The target is a bacterial Knr4/Smi1-like domain-containing protein.

Target sequence: MNRYELETLYTLNDPATSQAIKMLPLKWHSSYSSYIQFLELSNGLFGDEITLLEAEDIQQRNIDYEVQEYLPNFLMIGDNGGGIAILMDNKEQNIFAVGMGVMSEDSLEKISSSLEEFLLVKKGMFNY

Starting minibinder: NEEEEHRKILKEIKELLKQLGPDQLTPDFIEAVILLLQNPKHAKRALAVVRDYVKYQKKKEAAK

In silico complex, binder last:
């Protein structure tokens, strides 16, 4: 996955700064490495179907949504602009969806096996 | 205190929702807000959801 491929599908930002990435929890570089690698291409993104969080916002946004309180092995990385959160698991970095009003494991649906597949093959589209 | 903070959060949610047109309210968003506001302890989460939704809808308008 590269910036050029993403630009054909999404509105990108400048890559996240080294400082912004450095401010993220150290464990995320292994647990959520594909999201970190995405930030090196673009600091978040905006599309017709989805938006992904910026490095500067993601920590507080997960706190505000209480994500780890209910889903301790997941990171919310964005949403569909319509009430559905998009998350990454900390083991295989699969992509999941859940209703923002629910935020529970029973309601999680796996929507992609990777961030690259989700963004480039599925183009941010999923059934929920 | 908590009751006053709760009222401030609900007021902010109301002001944010006024920025949306009727065509900008999806069923999933409406459901999320309804479910969260049923429990006052989730008011801050409801506010975060509404802030993100309004931000997205404004960006979508600007991209047209």
């Amino acid at each position: 996955m590269n910036r050029y491929e993403l630009e054909t599908l999404y509105t990108l930002n400048d890559p996240a700064t080294s400082q912004a990435i450095k401010m993220l929890p150290l464990k995320w570089h292994s647990s959520y490495s594909s999201y970190i690698q995405f930030l090196e291409l673009s600091n978040g993104l905006f599309g017709d179907e989805i938006t992904l969080l910026e490095a500067e916002d993601i920590q507080q946004r997960n706190i505000d949504y209480e994500v780890q309180e209910y889903l301790p092995n997941f990171l919310m990385i964005g949403d569909n602009g319509g009430g559905i959160a998009i998350l990454m698991d900390n083991k295989e970095q699969n992509i999941f969806a859940v209703g923002m009003g629910v935020m529970s494991e029973d309601s999680l649906e796996k929507i992609s096996s990777s961030l690259e597949e989700f963004l480039l093959v599925k183009k941010g589209m999923f059934n929920y | 205190n908590e009751e006053e903070e709760h009222r401030k959060i609900l007021k902010e949610i109301k002001e944010l929702l006024k920025q949306l047109g009727p065509d900008q309210l999806t069923p999933d968003f409406i459901e999320a807000v309804i479910l969260l506001l049923q429990n006052p302890k989730h008011a801050k989460r409801a506010l975060a959801v509404v802030r993100d939704y309004v931000k997205y809808q404004k960006k979508k308008e600007a991209a047209k």

All structures and binding changes here come from a model's prediction of each variant's interface, not from measurements.

The first mutant is A48M/Y56T. In the starting binder, our initial template, Ala48 rests on the target's Tyr65, while Tyr56 lies against Phe46, Thr51 and Gly81 and hydrogen-bonds to the backbone of Gly47 and Asp48. The predicted outcome, compared with the template, is a large loss of binding. Met48 adds contact with target Asp64, but Thr56 reaches only Gly81. Losing the tyrosine's broad footprint is the likelier cause.

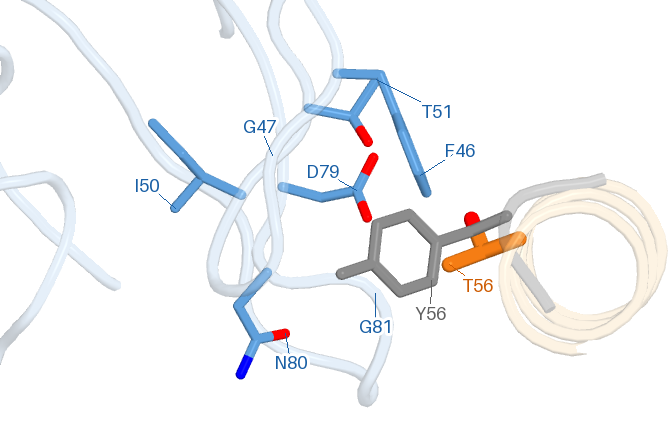
Y56T near Phe46, Gly47, Thr51 and Gly81, with the old side chain in gray, the new one in orange and target residues in blue. Here and below, any dashes link polar atoms that lie close in one sampled model; the description keeps to bonds found in a majority of the models.

In F29Y/R45F, the outgoing Phe29 shares a backbone hydrogen bond with target Gly82, and Arg45 leans on Tyr65 while forming a salt bridge with Glu66. The model expects binding to fall sharply. It cannot place this mutant reliably, so there are no contacts to tell us which substitution is responsible.

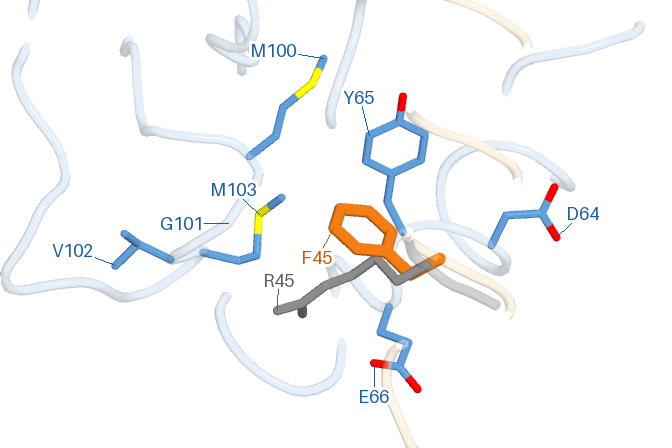
R45F overlaid on the template's pose, near target Tyr65, Glu66 and Met100.

Y53H replaces a tyrosine in the binder's third helix that sits against target Gly81 and Gly82. Against the template, predicted binding is stronger. His53 hydrogen-bonds to the backbone of Gly81, suggesting that a smaller polar ring suits this loop, where glycines leave the main chain accessible. This mutant becomes the template.

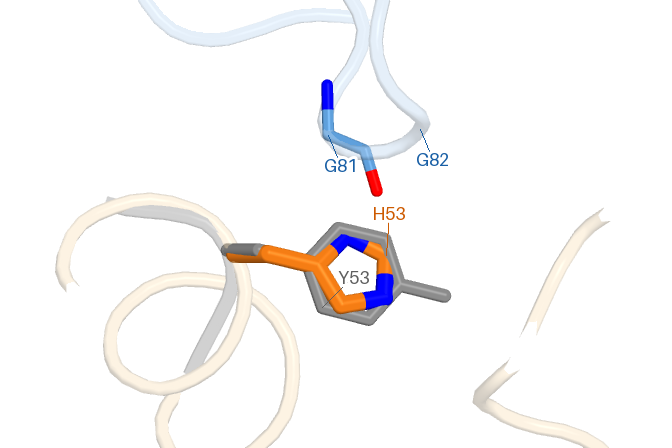
Y53H beside target Gly81 and Gly82.

R45Q/Y56S changes the arginine lying on target Tyr65 and Glu66, along with the tyrosine spanning Phe46, Thr51 and Gly81. The binder carrying this pair is predicted to fall far short of the template. Its position on the target is uncertain, though serine, like threonine, is probably too short to replace the ring of Tyr56.

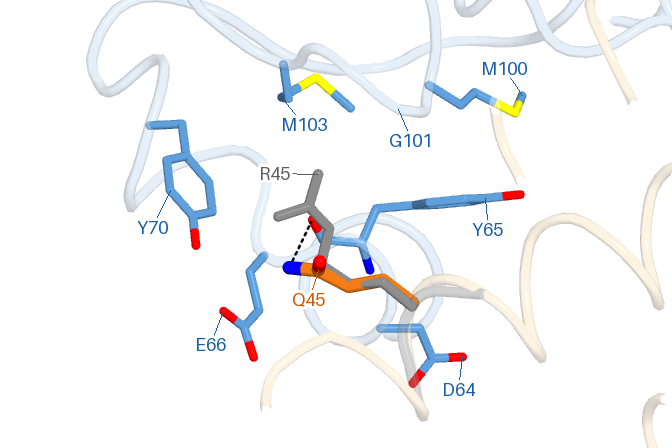
R45Q near target Tyr65, Glu66 and Tyr70.

H53P swaps out the histidine that bonds to the backbone of target Gly81. With it, the modelled complex seems much more loosely bound, and no dependable arrangement emerges. Proline lacks the backbone NH used in helical hydrogen bonding, so it may distort the binder's third helix.

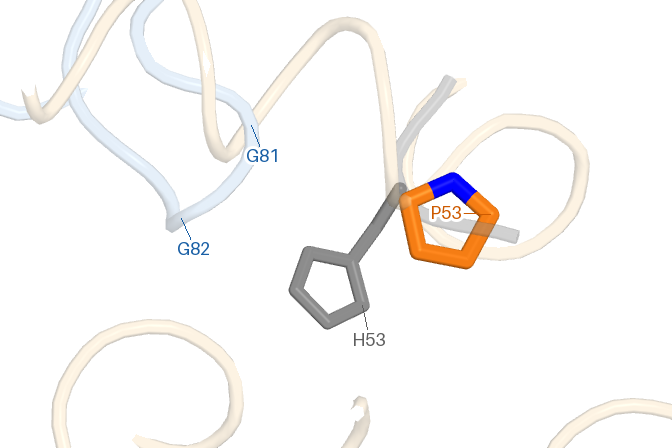
H53P overlaid on the template's pose, beside target Gly81 and Gly82.

D28N/L35D alters the binder's second helix, where Asp28 touches target Ile84 and Leu35 covers Gly101. Predicted binding worsens. Asn28 still meets Ile84, but Asp35 hardly reaches Gly101. A short, charged side chain is plausibly a poor cover for that patch, although either substitution could contribute.

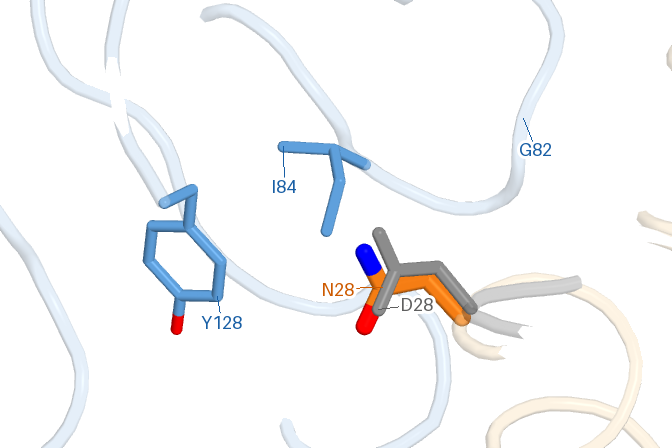
D28N near target Gly82 and Ile84.

Next comes R45V/K59R, with Arg45 starting out on target Tyr65 and Glu66, and Lys59 on Phe46. Relative to the template, the computed outcome is a gain, and both substitutions carry forward. The new side chains keep the same partners. Elsewhere, binder His42 gains a hydrogen bond to target Tyr70, and binder Asp52 no longer sits near the like-charged Asp79, while Ala48 and His53 lose their hydrogen bonds to the target. These mixed changes offer no clear explanation.

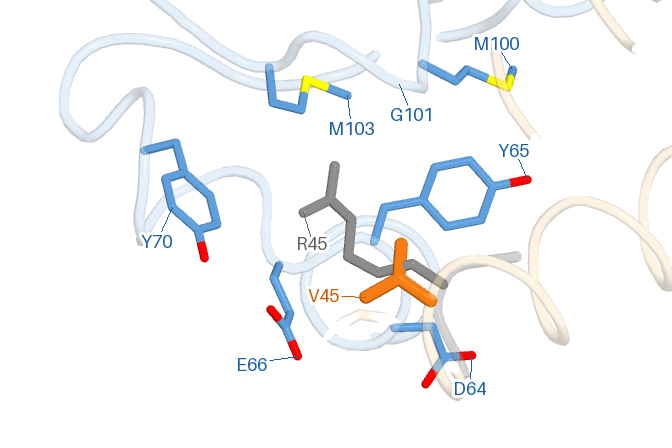
R45V near target Tyr65, Glu66 and Tyr70.

In T26P/D52Y/K60R, the original Thr26 and Lys60 only graze the target, whereas Asp52 forms a salt bridge with its Arg61 and a hydrogen bond with Tyr65. The model expects binding to rise, making this the new template. Tyr52 lies along Arg61, Asp64 and Tyr65 and hydrogen-bonds to Asp64, while Pro26 and Arg60 make little contact. Binder Phe29 loses its backbone bond, but Asp28 now hydrogen-bonds to target Asn80 and the Gly83 backbone. That network may help, though no single substitution can take the credit.

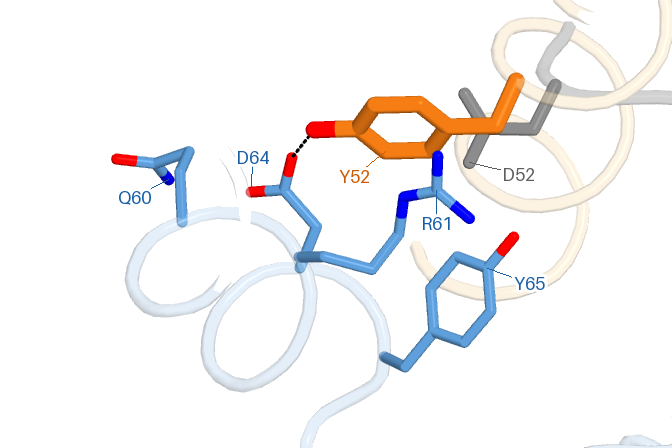
D52Y beside target Arg61, Asp64 and Tyr65.

D28A/R59E changes that same Asp28 together with Arg59, which now both touches target Phe46 and pairs with Glu54. This mutant is predicted to bind more weakly than the template. Ala28 merely brushes the loop around Gly82, and Glu59 scarcely meets Phe46. Both may matter, since alanine's side chain cannot hydrogen-bond and glutamate would tend to repel Glu54.

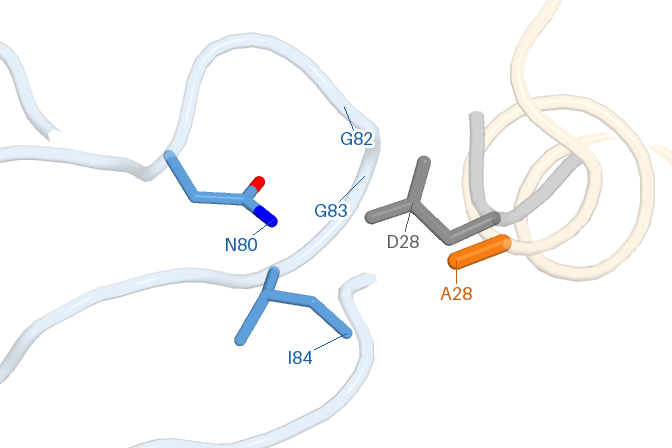
D28A near target Asn80, Gly82, Gly83 and Ile84.

L35I/R59K exchanges the leucine on target Gly101 and the arginine on Phe46 and Glu54. In the prediction, this binder roughly matches the template, which stays in place. Ile35 still covers Gly101, and Lys59 keeps both partners, salt bridge included. Preserving hydrophobicity at one site and positive charge at the other appears sufficient.

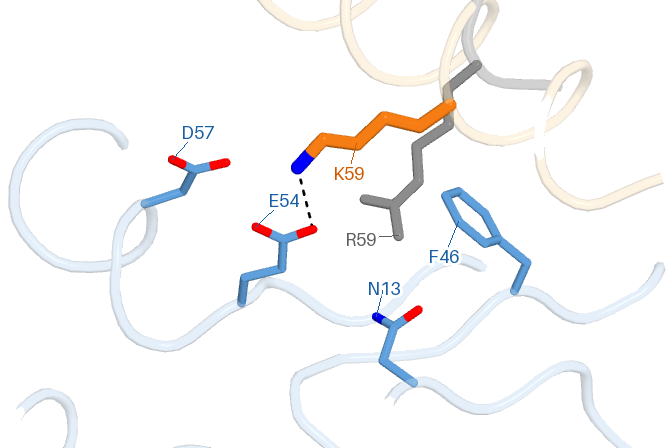
R59K near target Phe46 and Glu54.

Y52N/A63M replaces the tyrosine on target Arg61, Asp64 and Tyr65, plus an alanine near the binder's end that has no lasting contact. The modelled complex seems more tightly bound, and both substitutions join the template. Asn52 hydrogen-bonds to Arg61 and Tyr65, while Met63 reaches target Thr11 and Phe46. The gain could come from the polar fit, the added nonpolar contact, or both.

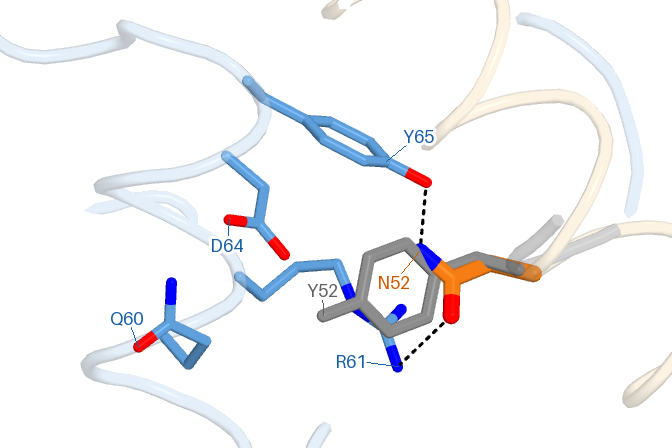
Y52N beside target Arg61, Asp64 and Tyr65.

A48I enlarges the alanine resting on target Tyr65. Computed binding worsens. Ile48 adds contact with target Asp64, yet binder Asp28 loses its hydrogen bonds to Asn80 and Gly83. Extra bulk here may shift the binder enough to disturb another part of the interface.

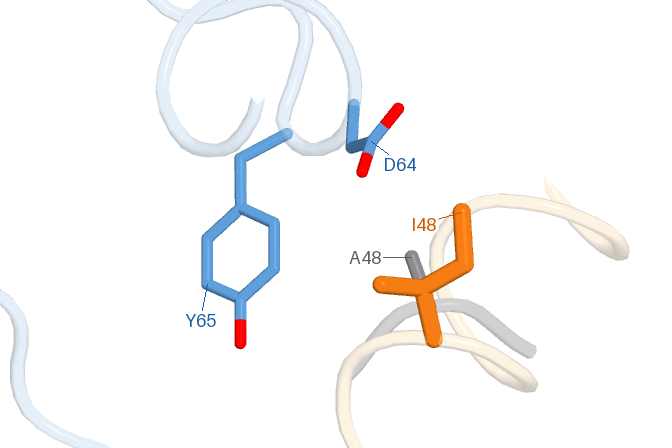
A48I beside target Asp64 and Tyr65.

D28N/R60Y changes the aspartate bonded to target Asn80 and Gly83, and an arginine that has by now settled against Phe46. Compared with the template, the predicted result is a loss. Tyr60 retains Phe46, but Asn28 keeps only a contact with target Ile84. The lost bonds suggest that this loop prefers a carboxylate to an amide, though the tyrosine's effect cannot be separated out.

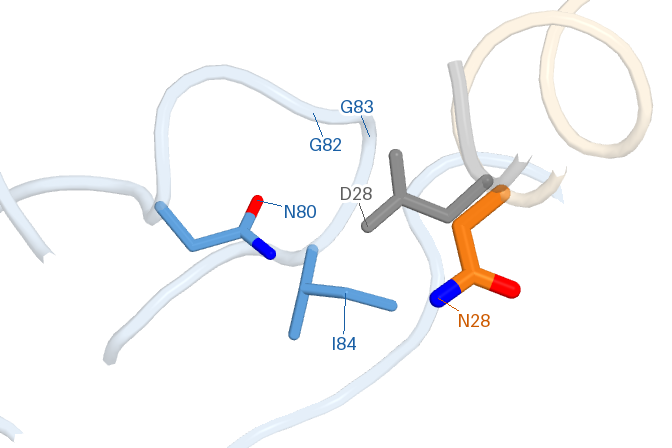
D28N near target Asn80, Gly82, Gly83 and Ile84.

R59K/M63I involves two binder residues flanking target Phe46: Arg59, which also pairs with Glu54, and Met63, which also touches Thr11. The model expects binding to hold, and the template is unchanged. Lys59 preserves the salt bridge and both new residues meet Phe46. Ile63 misses Thr11, so that contact is probably dispensable.

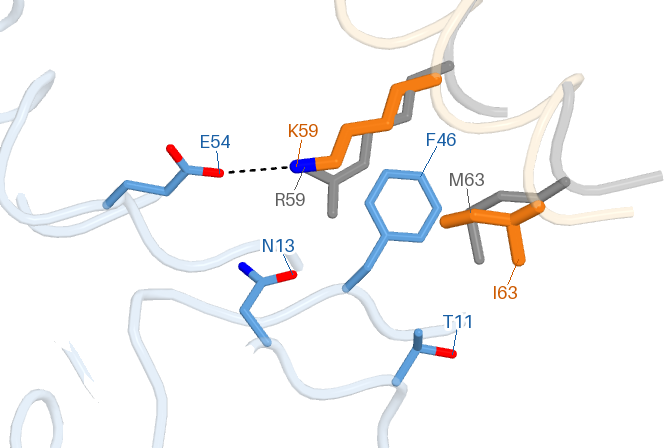
R59K/M63I near target Thr11, Phe46 and Glu54.

A32S adds a hydroxyl to the alanine nestled against target Met100. Predicted binding is about equivalent to the template's, and the substitution is not kept. Ser32 stays on Met100 and hydrogen-bonds to the target backbone at Gly83, Met100 and Gly101. Those bonds may only repay the cost of taking the hydroxyl out of water.

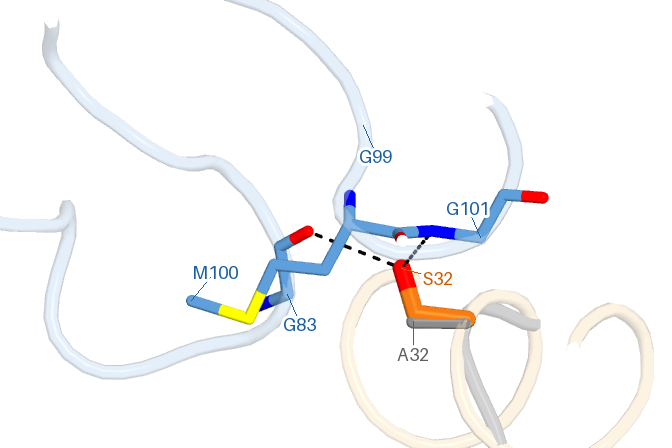
A32S among target Gly83, Met100 and Gly101.

In A32G/L36G/M63A, the old side chains touch target Met100, Gly101, and the Thr11 and Phe46 patch, respectively. This binder is predicted to underperform the template by a wide margin. The model finds no convincing placement for it. Less nonpolar surface and a second helix loosened by glycines are both plausible causes.

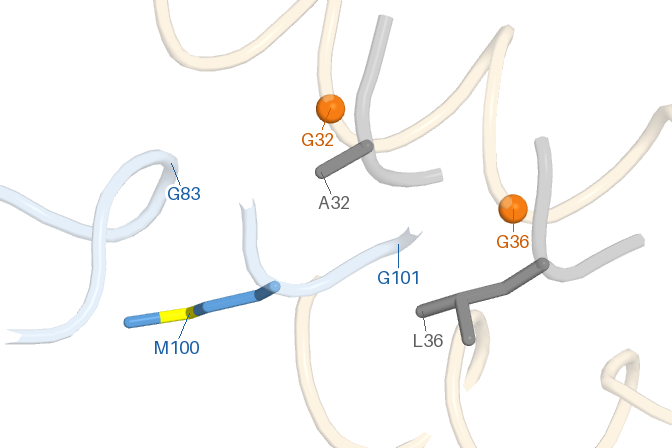
A32G/L36G near target Gly83, Met100 and Gly101.

D28G replaces the aspartate that bonds to target Asn80 and Gly83 and rests against Gly82 and Ile84. The predicted complex seems far more loosely bound. Gly28 makes only glancing contact with the loop. This lone substitution points to Asp28 as an anchor, although glycine may also destabilize the helix.

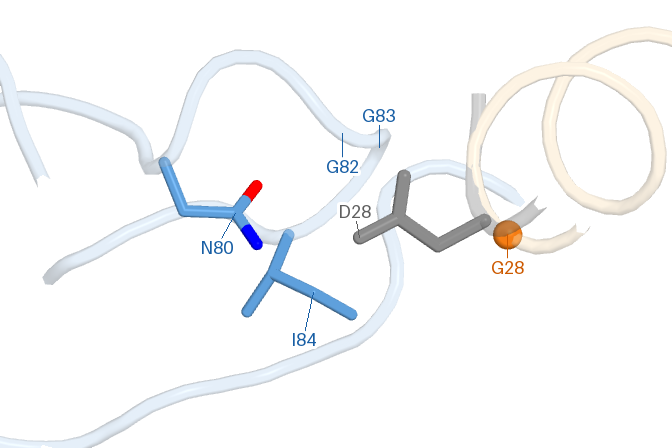
D28G near target Asn80, Gly82, Gly83 and Ile84.

The best design overall is the template established by Y52N/A63M. It carries T26P/R45V/D52N/Y53H/K59R/K60R/A63M relative to the start, and is predicted to bind far better, with a confidently modelled interface.

Final sequence: NEEEEHRKILKEIKELLKQLGPDQLPPDFIEAVILLLQNPKHAKVALAVVRNHVKYQKRREAMK

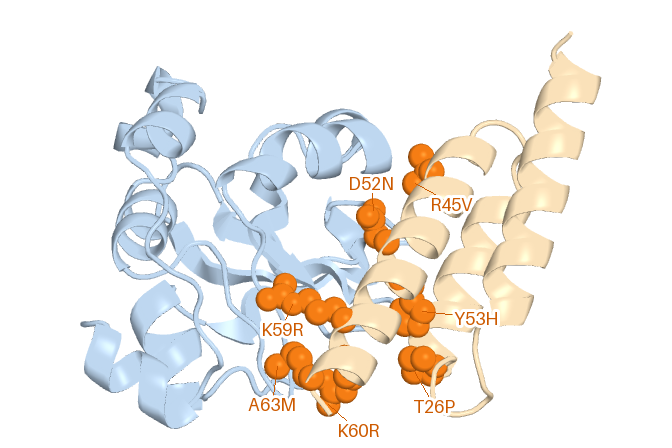
The final complex, with the target in pale blue, the binder in pale orange and side chains that differ from the start as orange spheres.

The predictions favor a binder that engages this target with two helices. On the second helix, they favor aspartate at 28 to hydrogen-bond with target Asn80 and Gly83, a small alanine or serine at 32 against Met100, and hydrophobic side chains at 35 and 36 over Gly101.

On the third helix, the favored design surrounds target Tyr65 with compact residues: Val45, Ala48, Val49 and Asn52, which also bonds to target Arg61. Histidine is preferred to tyrosine at 53, even though its initial hydrogen bond does not persist. Binder Tyr56, Arg60 and a methionine or isoleucine at 63 gather around target Phe46, joined by an arginine or lysine at 59 that pairs with Glu54.

The predictions argue most directly against glycine at binder position 28, proline at 53 and added bulk at 48. Combined substitutions also caution against alanine or asparagine at 28, small residues at 56, acids at 35 or 59, and glycines at 32 and 36.